# Side-chain swaps in a nanobody against a tetratricopeptide repeat protein

A helical surface that mixes aromatic and aliphatic side chains with polar and charged ones poses a chemical dilemma. Covering the greasy parts releases water favorably, but burying a polar group is costly unless it finds a new partner. A 120-residue nanobody faced this problem on a tetratricopeptide repeat protein from Lactobacillales, whose sequence here may represent a single domain.

Target sequence: MDEKLRQAWQLFSEGQVAQAKKLVAADFNLLTCEDDQLLNFMGYVKLVEQDYEGAIQIYQRLLTVAKKQSANELEHIAWHQLAMVYREIKQYEQALILIEKERTIIEHYFADDSLKKSSQ

Starting nanobody: QVQLQESGGGLVQPGGSLRLSCTASESLFHFFAVGWYRQISGKERELVARIWGPFTYTDYSDSVKGRFTITRDNTKNTVYLQMNSLKRGDTAVYYCNASGARNQQLQEIWGQGTQVTVSS

Structure prediction before any mutation:
């Protein structure tokens, strides 16, 4: 997967989005995927394609994976990306709700970091 | 307009170390790729190191593998290049680069560059 995903990123960066998707298509299932790097890649693909409903589904799956793993940085990423998509489709009230979720995770994240810095 | 600002360049002896920093004027989550290129005098600009996505999925040129390490801090919108065991052949202008997807278009943004000189 690492080499396939590296090749997919390279193709994507060159504007060859369809070829990039094809490289990972057999390994990707939105309902079962737990690979955060593959989910992140597919999220950017959906954004470039203007498939905003698809992007929302990707980042909602990423959020589910992040919460299952208690991965605060990953959850931060998921909330940020969801808020961005809703802002793009001009659903501003929903975007504000998601920004507040992101803010809450950042505050928890920074609180832990502050406690570690204080103990030094 | 998104801006990238590099810092940390300078003069160093062979075998020494430097850390370059690149700070973006917007969230790094807007970019699917961030990294460093360099231009050695009289040569074309070449990739040094690159991070794909918000995670630590990285590429390095063969000439720097094992000596340079790229990292990112998403909370500070900053990408770092730790350069160890510097050689005279590493003398170059180092450029920060970011690639994003905005308004259905792939966009590439460059910093102004920072000089690294390895000399006794």

All structures and binding outcomes here came from computation, not experiment. Residues are numbered sequentially along each chain, not by an antibody scheme. Each variant was built on the current lead, the best design up to that point, and compared with it.

## 1. F32D

The CDR1 swap F32D was predicted to be strongly deleterious. The binder's Phe32 had rested against the target's Trp9, Phe12, Ser13 and Tyr44, and with aspartate there, the complex could not be modelled reliably. A small, charged side chain probably made a poor substitute for a ring in this largely aromatic patch. The starting design remained the lead.

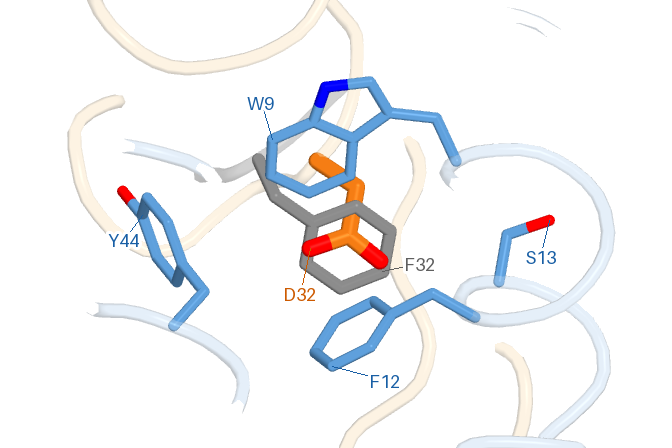
F32D, with the old side chain in gray, the new one in orange and the target's Trp9, Phe12, Ser13 and Tyr44 in blue. Only one of the repeated predictions is pictured each time, with dashes for its possible hydrogen bonds; the discussion ignores those that don't recur across predictions.

## 2. F31I and F32H

Combining F31I and F32H in CDR1 was predicted to diminish binding sharply. The binder's Phe31 had hydrogen-bonded through its backbone to the target's Tyr44, next to the patch covered by the binder's Phe32. No dependable binding geometry emerged for the variant, which was dropped. Histidine is aromatic but smaller and more polar than phenylalanine, a plausible handicap, although either swap could have been responsible.

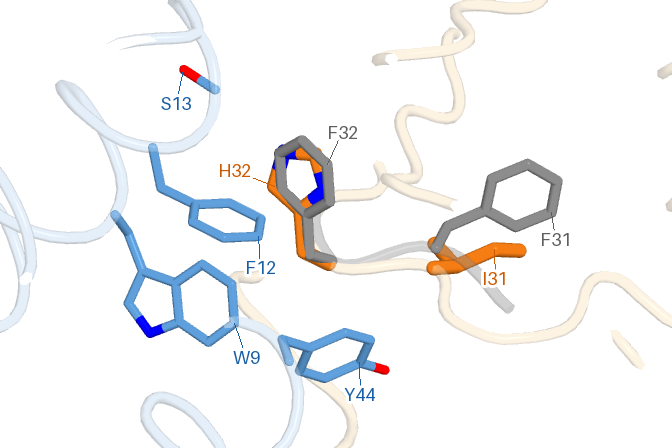
F31I and F32H beside the target's Trp9, Phe12, Ser13 and Tyr44.

## 3. Y57F

With Y57F in CDR2, the nanobody was predicted to bind better. The binder's Tyr57 had hydrogen-bonded to the target's Asp2 and Arg6 while lying against them and Leu5, Trp9 and Gln37. Phenylalanine gave up the hydrogen bonds and the Gln37 contact but kept the remaining packing. Elsewhere, the binder's Phe29 reached the target's Gln81, and the binder's Asp59 settled against the target's Arg6.

The ring apparently mattered more than the hydroxyl, whose bonds may not have repaid the cost of leaving water. This variant became the current lead.

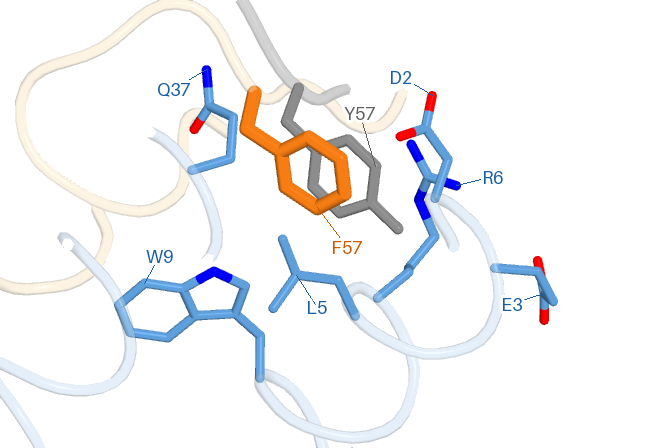
Y57F among the target's Asp2, Leu5, Arg6, Trp9 and Gln37.

## 4. Q104Y

Q104Y, in CDR3, was predicted to be neutral. The binder's Gln104 had touched and hydrogen-bonded to the target's Gln50, whereas tyrosine leaned on the target's Leu47. Trading a polar interaction for a hydrophobic one seemed to break even, despite added contacts from the binder's His30 and Leu106. The lead kept its glutamine.

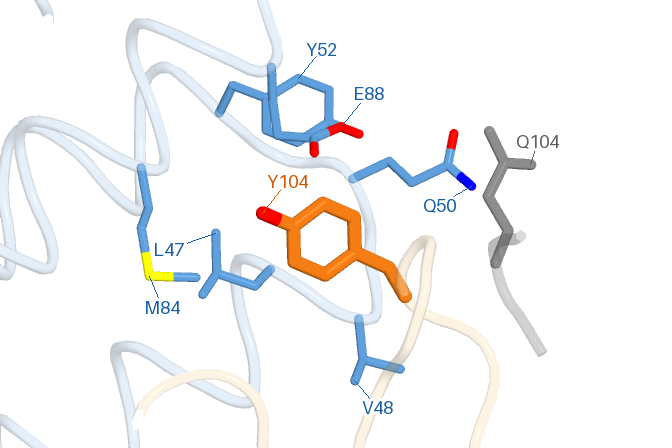
Q104Y near the target's Leu47, Val48, Gln50 and Tyr52.

## 5. F29W

Enlarging a CDR1 ring through F29W was predicted to leave binding about the same. Like phenylalanine, tryptophan lay against the target's Ile77, His80 and Gln81, with a backbone hydrogen bond to the target's Tyr44. It also hydrogen-bonded to that same His80. The site evidently had room, but the extra bond may only have replaced one with water. The swap was not kept.

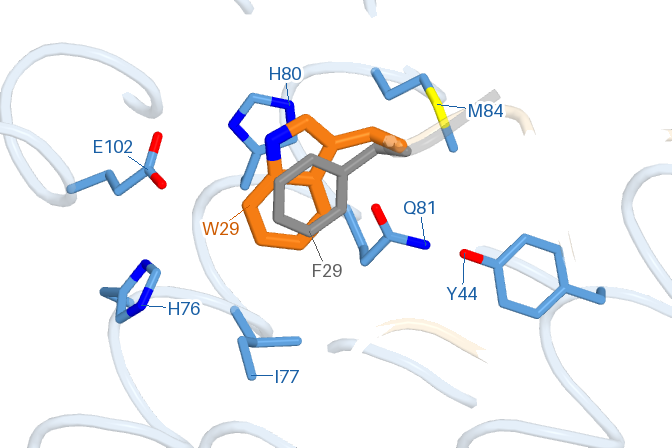
F29W with the target's Tyr44, Ile77, His80 and Gln81.

## 6. F29L and G53A

A variant carrying F29L in CDR1 and G53A in CDR2 was predicted to bind worse. The binder's Leu29 retained its contacts with the target's Tyr44, Ile77 and His80 but lost Gln81. The binder's Ala53, like the glycine before it, only grazed the target.

Other contacts were reshuffled: the binder's His30 gained a hydrogen bond to the target's His80, while the binder's Pro54 left the target's Tyr44. The smaller side chain at 29 or the added methyl at 53 could have been the cause, and neither was retained.

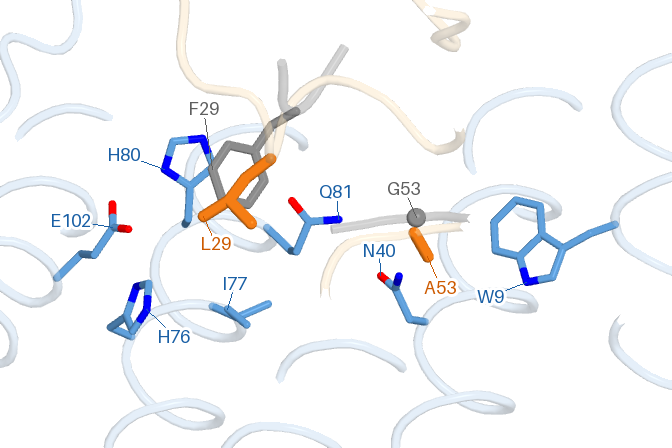
F29L and G53A near the target's Trp9, Asn40, Ile77, His80 and Gln81.

## 7. G53F

On its own, G53F was predicted to be deleterious. The binder's Gly53 had just brushed the target's Trp9 and Tyr44. Phenylalanine made a backbone hydrogen bond to the target's Asn40, but the nanobody moved on the surface. Although contacts formed elsewhere, the binder's Phe29, Trp52 and Pro54 lost the target's Gln81, Ser13 and Tyr44, respectively.

Glycine takes little space and permits backbone angles that other residues resist, so the loop may have depended on either property. The current lead stood.

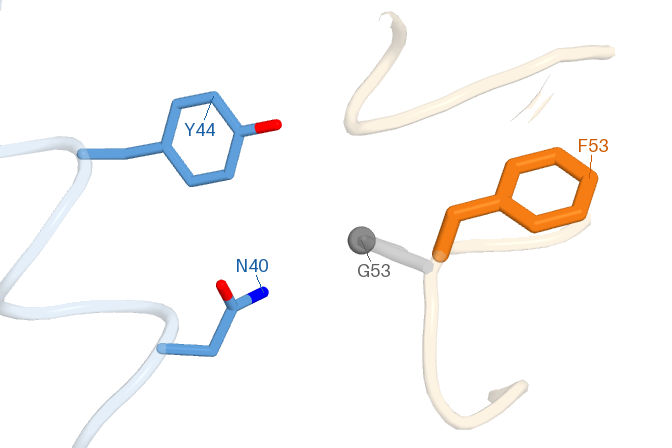
G53F beside the target's Asn40 and Tyr44.

## 8. H30D and P54L

Together, H30D in CDR1 and P54L in CDR2 were predicted to boost binding. The binder's His30 had lacked a consistent partner. Aspartate formed a salt bridge with the target's Arg87, a hydrogen bond to His80 and a backbone hydrogen bond to Tyr44. The binder's Leu54 kept proline's contact with the target's Asn40 but gave up Tyr44 and Ile77.

The nanobody also repositioned, losing some packing while its Ala101 met the target's Tyr44 and its Asn103 backbone bonded to the target's Glu88. Charge pairing was an attractive explanation, but the swaps were not tested separately. Both entered the lead.

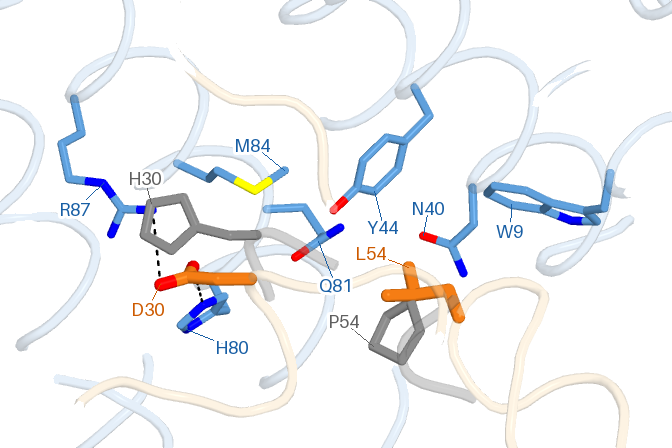
H30D and P54L with the target's Asn40, Tyr44, His80 and Arg87.

## 9. W52F and A101V

The pairing of W52F in CDR2 with A101V in CDR3 was predicted to be beneficial. At binder position 52, the smaller ring stayed on the target's Trp9 and exchanged Gln10 for Arg6. At binder position 101, valine extended alanine's contact with the target's Tyr44 to include Val48.

A branched hydrocarbon plausibly filled that nonpolar surface better than a methyl group, though the gain could have come from either swap. Both were carried forward.

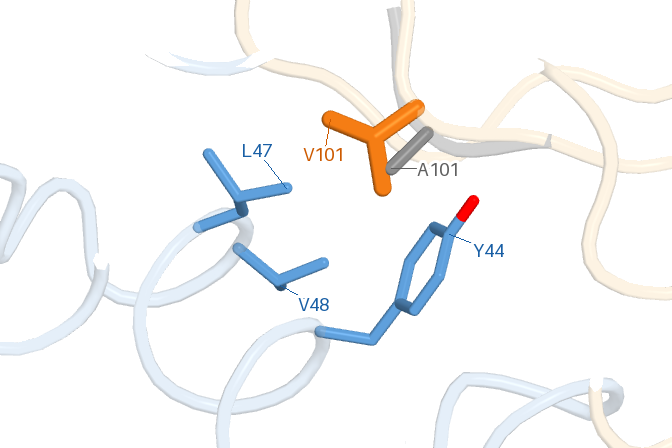
A101V against the target's Tyr44, Leu47 and Val48.

## 10. G53K and L54M

Predicted binding was far worse with the adjacent CDR2 swaps G53K and L54M. Where the binder's Gly53 had skimmed the target's Trp9, lysine touched and hydrogen-bonded to Gln81. The binder's Leu54 had contacted the target's Asn40 and Gln81, whereas methionine spread across Gln37, Asn40, Leu74 and Ile77.

The binder's Phe52 lost the target's Arg6, but contacts mostly increased, so they did not explain the large decline. Loop strain or the cost of partly burying lysine might have contributed. The lead was unchanged.

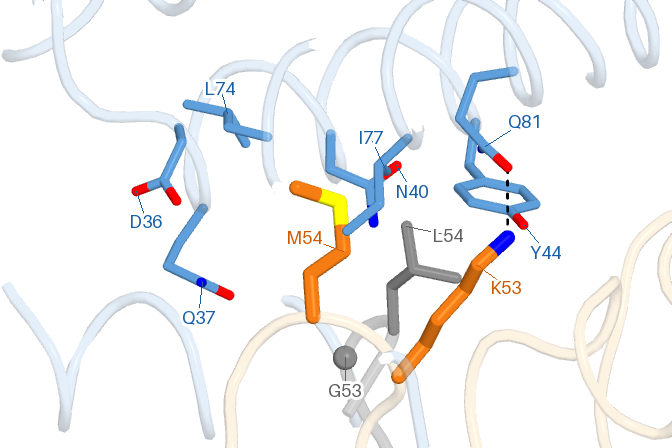
G53K and L54M among the target's Gln37, Asn40, Leu74, Ile77 and Gln81.

## 11. Q104A and L106I

In CDR3, Q104A with L106I was predicted to improve binding. The binder's Gln104 had by now come to lie against the target's Gln50 and Tyr52. Alanine contacted Val48 and Gln50 instead, preserving a backbone hydrogen bond to the target's Glu88. The binder's Ile106 stayed on the target's Phe12 but lost leucine's contact with Ser13.

Shedding a flexible polar side chain may have lowered the cost of docking, or isoleucine may have fitted more snugly. The pair joined the current lead.

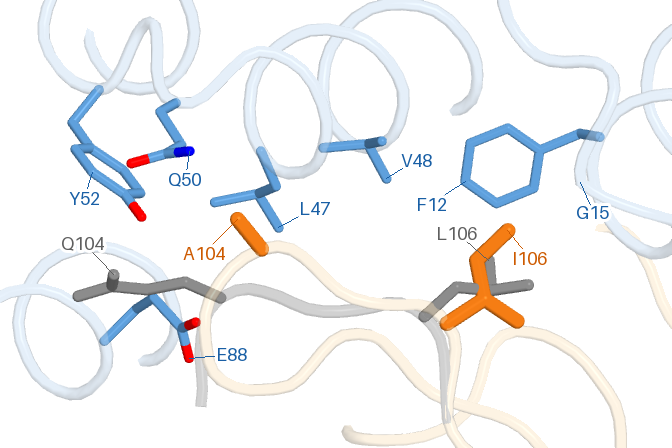
Q104A and L106I near the target's Phe12, Val48, Gln50, Tyr52 and Glu88.

## 12. F29L

Tried alone, F29L was predicted to be neutral. The binder's Phe29 had covered the target's His76, Ile77 and His80. Leucine kept only His80 but added a backbone hydrogen bond to the target's Tyr44, while the binder's Phe55 regained the target's Ile77.

A ring was therefore dispensable in this setting. That cast suspicion on G53A in variant 6, although the lead had changed since then. Phenylalanine stayed.

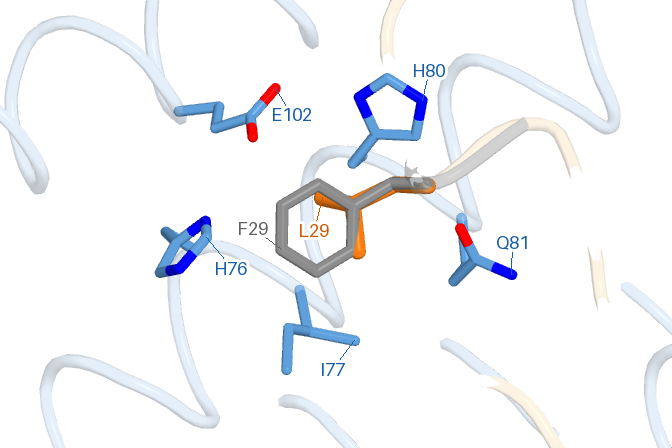
F29L beside the target's His76, Ile77 and His80.

## 13. F31I and F32E

The CDR1 combination of F31I and F32E was predicted to be highly deleterious. Binder position 31 made only a glancing contact with the target's Tyr44, before and after. At binder position 32, glutamate still reached the target's Trp9 and Tyr44 but lost Phe12 and Ser13.

Placing a carboxylate among aromatic rings was the likelier problem, echoing F32D, though F31I was never isolated. The variant was discarded.

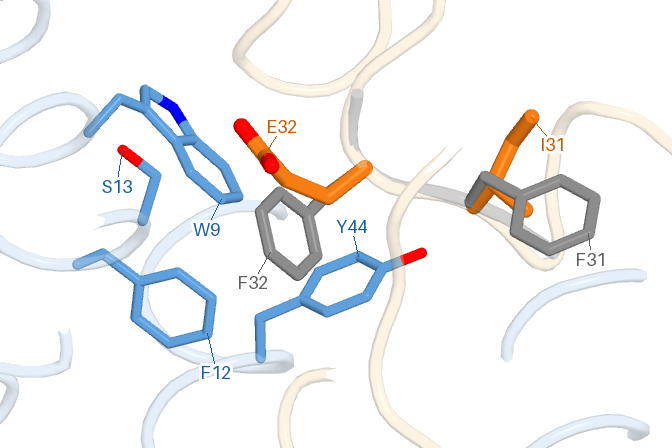
F31I and F32E with the target's Trp9, Phe12, Ser13 and Tyr44.

## 14. L54T and I106V

Little change in binding was predicted for L54T in CDR2 with I106V in CDR3. The binder's Thr54 replaced leucine's packing against the target's Asn40 and Gln81 with a hydrogen bond to Asn40. The binder's Val106 held on to the target's Phe12 and added Ser13. Both positions seemed to tolerate smaller side chains, unless opposing effects cancelled. Neither swap was adopted.

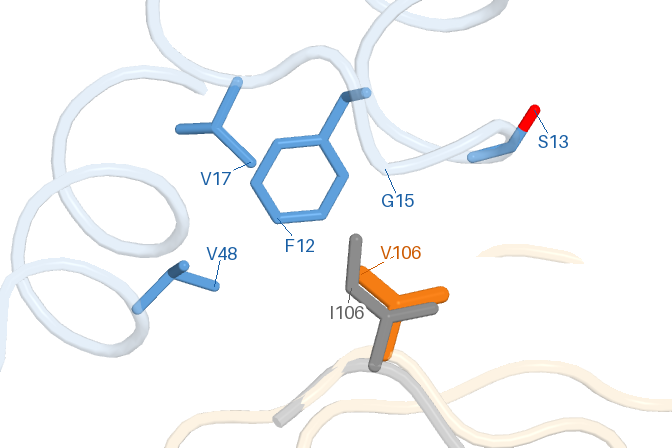
I106V near the target's Phe12, Ser13 and Val17.

## 15. F29P and D59S

Introducing F29P in CDR1 and D59S in CDR2 was predicted to diminish binding. The binder's Pro29 touched the target's His80 but no longer His76 or Ile77. Serine at binder position 59 found no lasting partner, forfeiting aspartate's salt bridge to the target's Arg6, and the binder's Phe52 also lost that arginine.

Since leucine at 29 had shed the same packing harmlessly, the missing salt bridge or proline's rigid backbone seemed likelier causes. The current lead was retained.

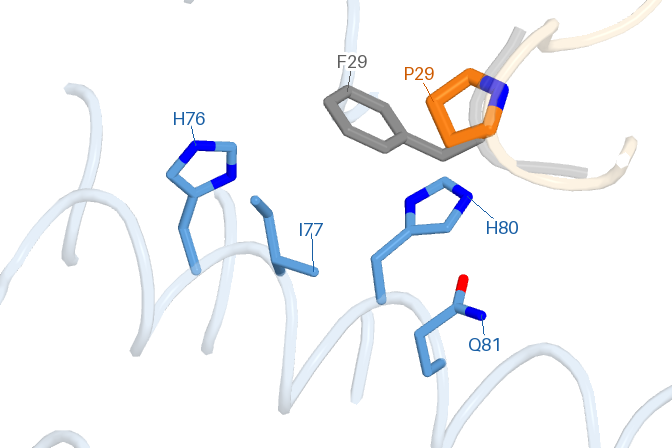
F29P beside the target's His76, Ile77 and His80.

## 16. G53W and N103R

With G53W in CDR2 and N103R in CDR3, the nanobody was predicted to bind worse. Tryptophan pressed against the target's Asn40 and Ile77, where glycine had hardly engaged, but the binder's Phe52 again lost the target's Arg6. The binder's Arg103 simply kept asparagine's backbone hydrogen bond to the target's Glu88, without forming a salt bridge.

The result fitted a preference for glycine at 53, although arginine could have shared the blame. Neither swap was kept.

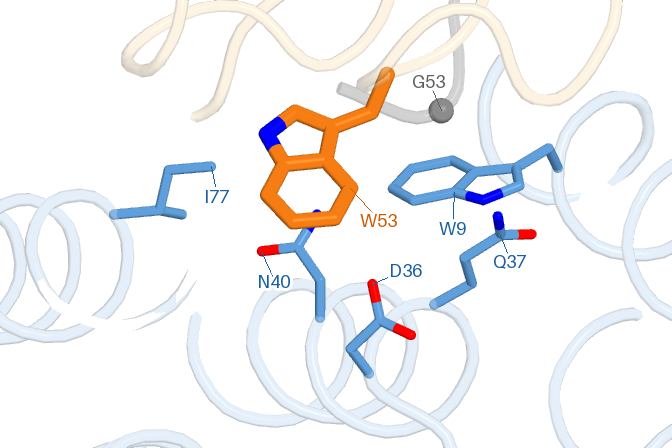
G53W among the target's Trp9, Asn40 and Ile77.

## The final design and what this target wants

Variant 11 was the best overall and was predicted to bind far better than the start, with a confidently modelled interface. It carried H30D, W52F, P54L, Y57F, A101V, Q104A and L106I.

Final nanobody: QVQLQESGGGLVQPGGSLRLSCTASESLFDFFAVGWYRQISGKERELVARIFGLFTFTDYSDSVKGRFTITRDNTKNTVYLQMNSLKRGDTAVYYCNASGVRNAQIQEIWGQGTQVTVSS

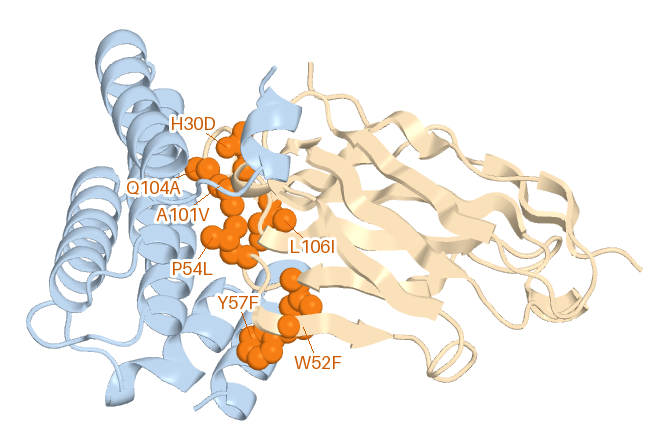
The whole final complex, with the target in pale blue, the binder in pale orange and side chains that differ from the start as orange spheres.

The predictions favor a nonpolar center. The binder's Phe32 covered the target's Trp9, Phe12, Ser13 and Tyr44, and its Phe52 and Phe57 lay against the target's Arg6 and Trp9. In CDR3, they favor compact hydrocarbons, with Val101, Ala104 and Ile106 together covering the target's Phe12, Tyr44, Leu47 and Val48.

Around that center, the favored design gave its charges partners: the binder's Asp30 and Asp59 paired with the target's Arg87 and Arg6, and its Arg50 hydrogen-bonded to the target's Gln10. Binder positions 103 and 104 reached the target's Glu88 through their backbones. Only Y57F improved the prediction alone, so the other retained swaps are supported as pairs.

Binder position 29 accepted large hydrophobic side chains of several shapes, and positions 54 and 106 appeared to allow some variation. The predictions argue against polar or charged residues at binder position 32 and against replacing the binder's Gly53, since every variant that did either fared worse, even when it gained contacts.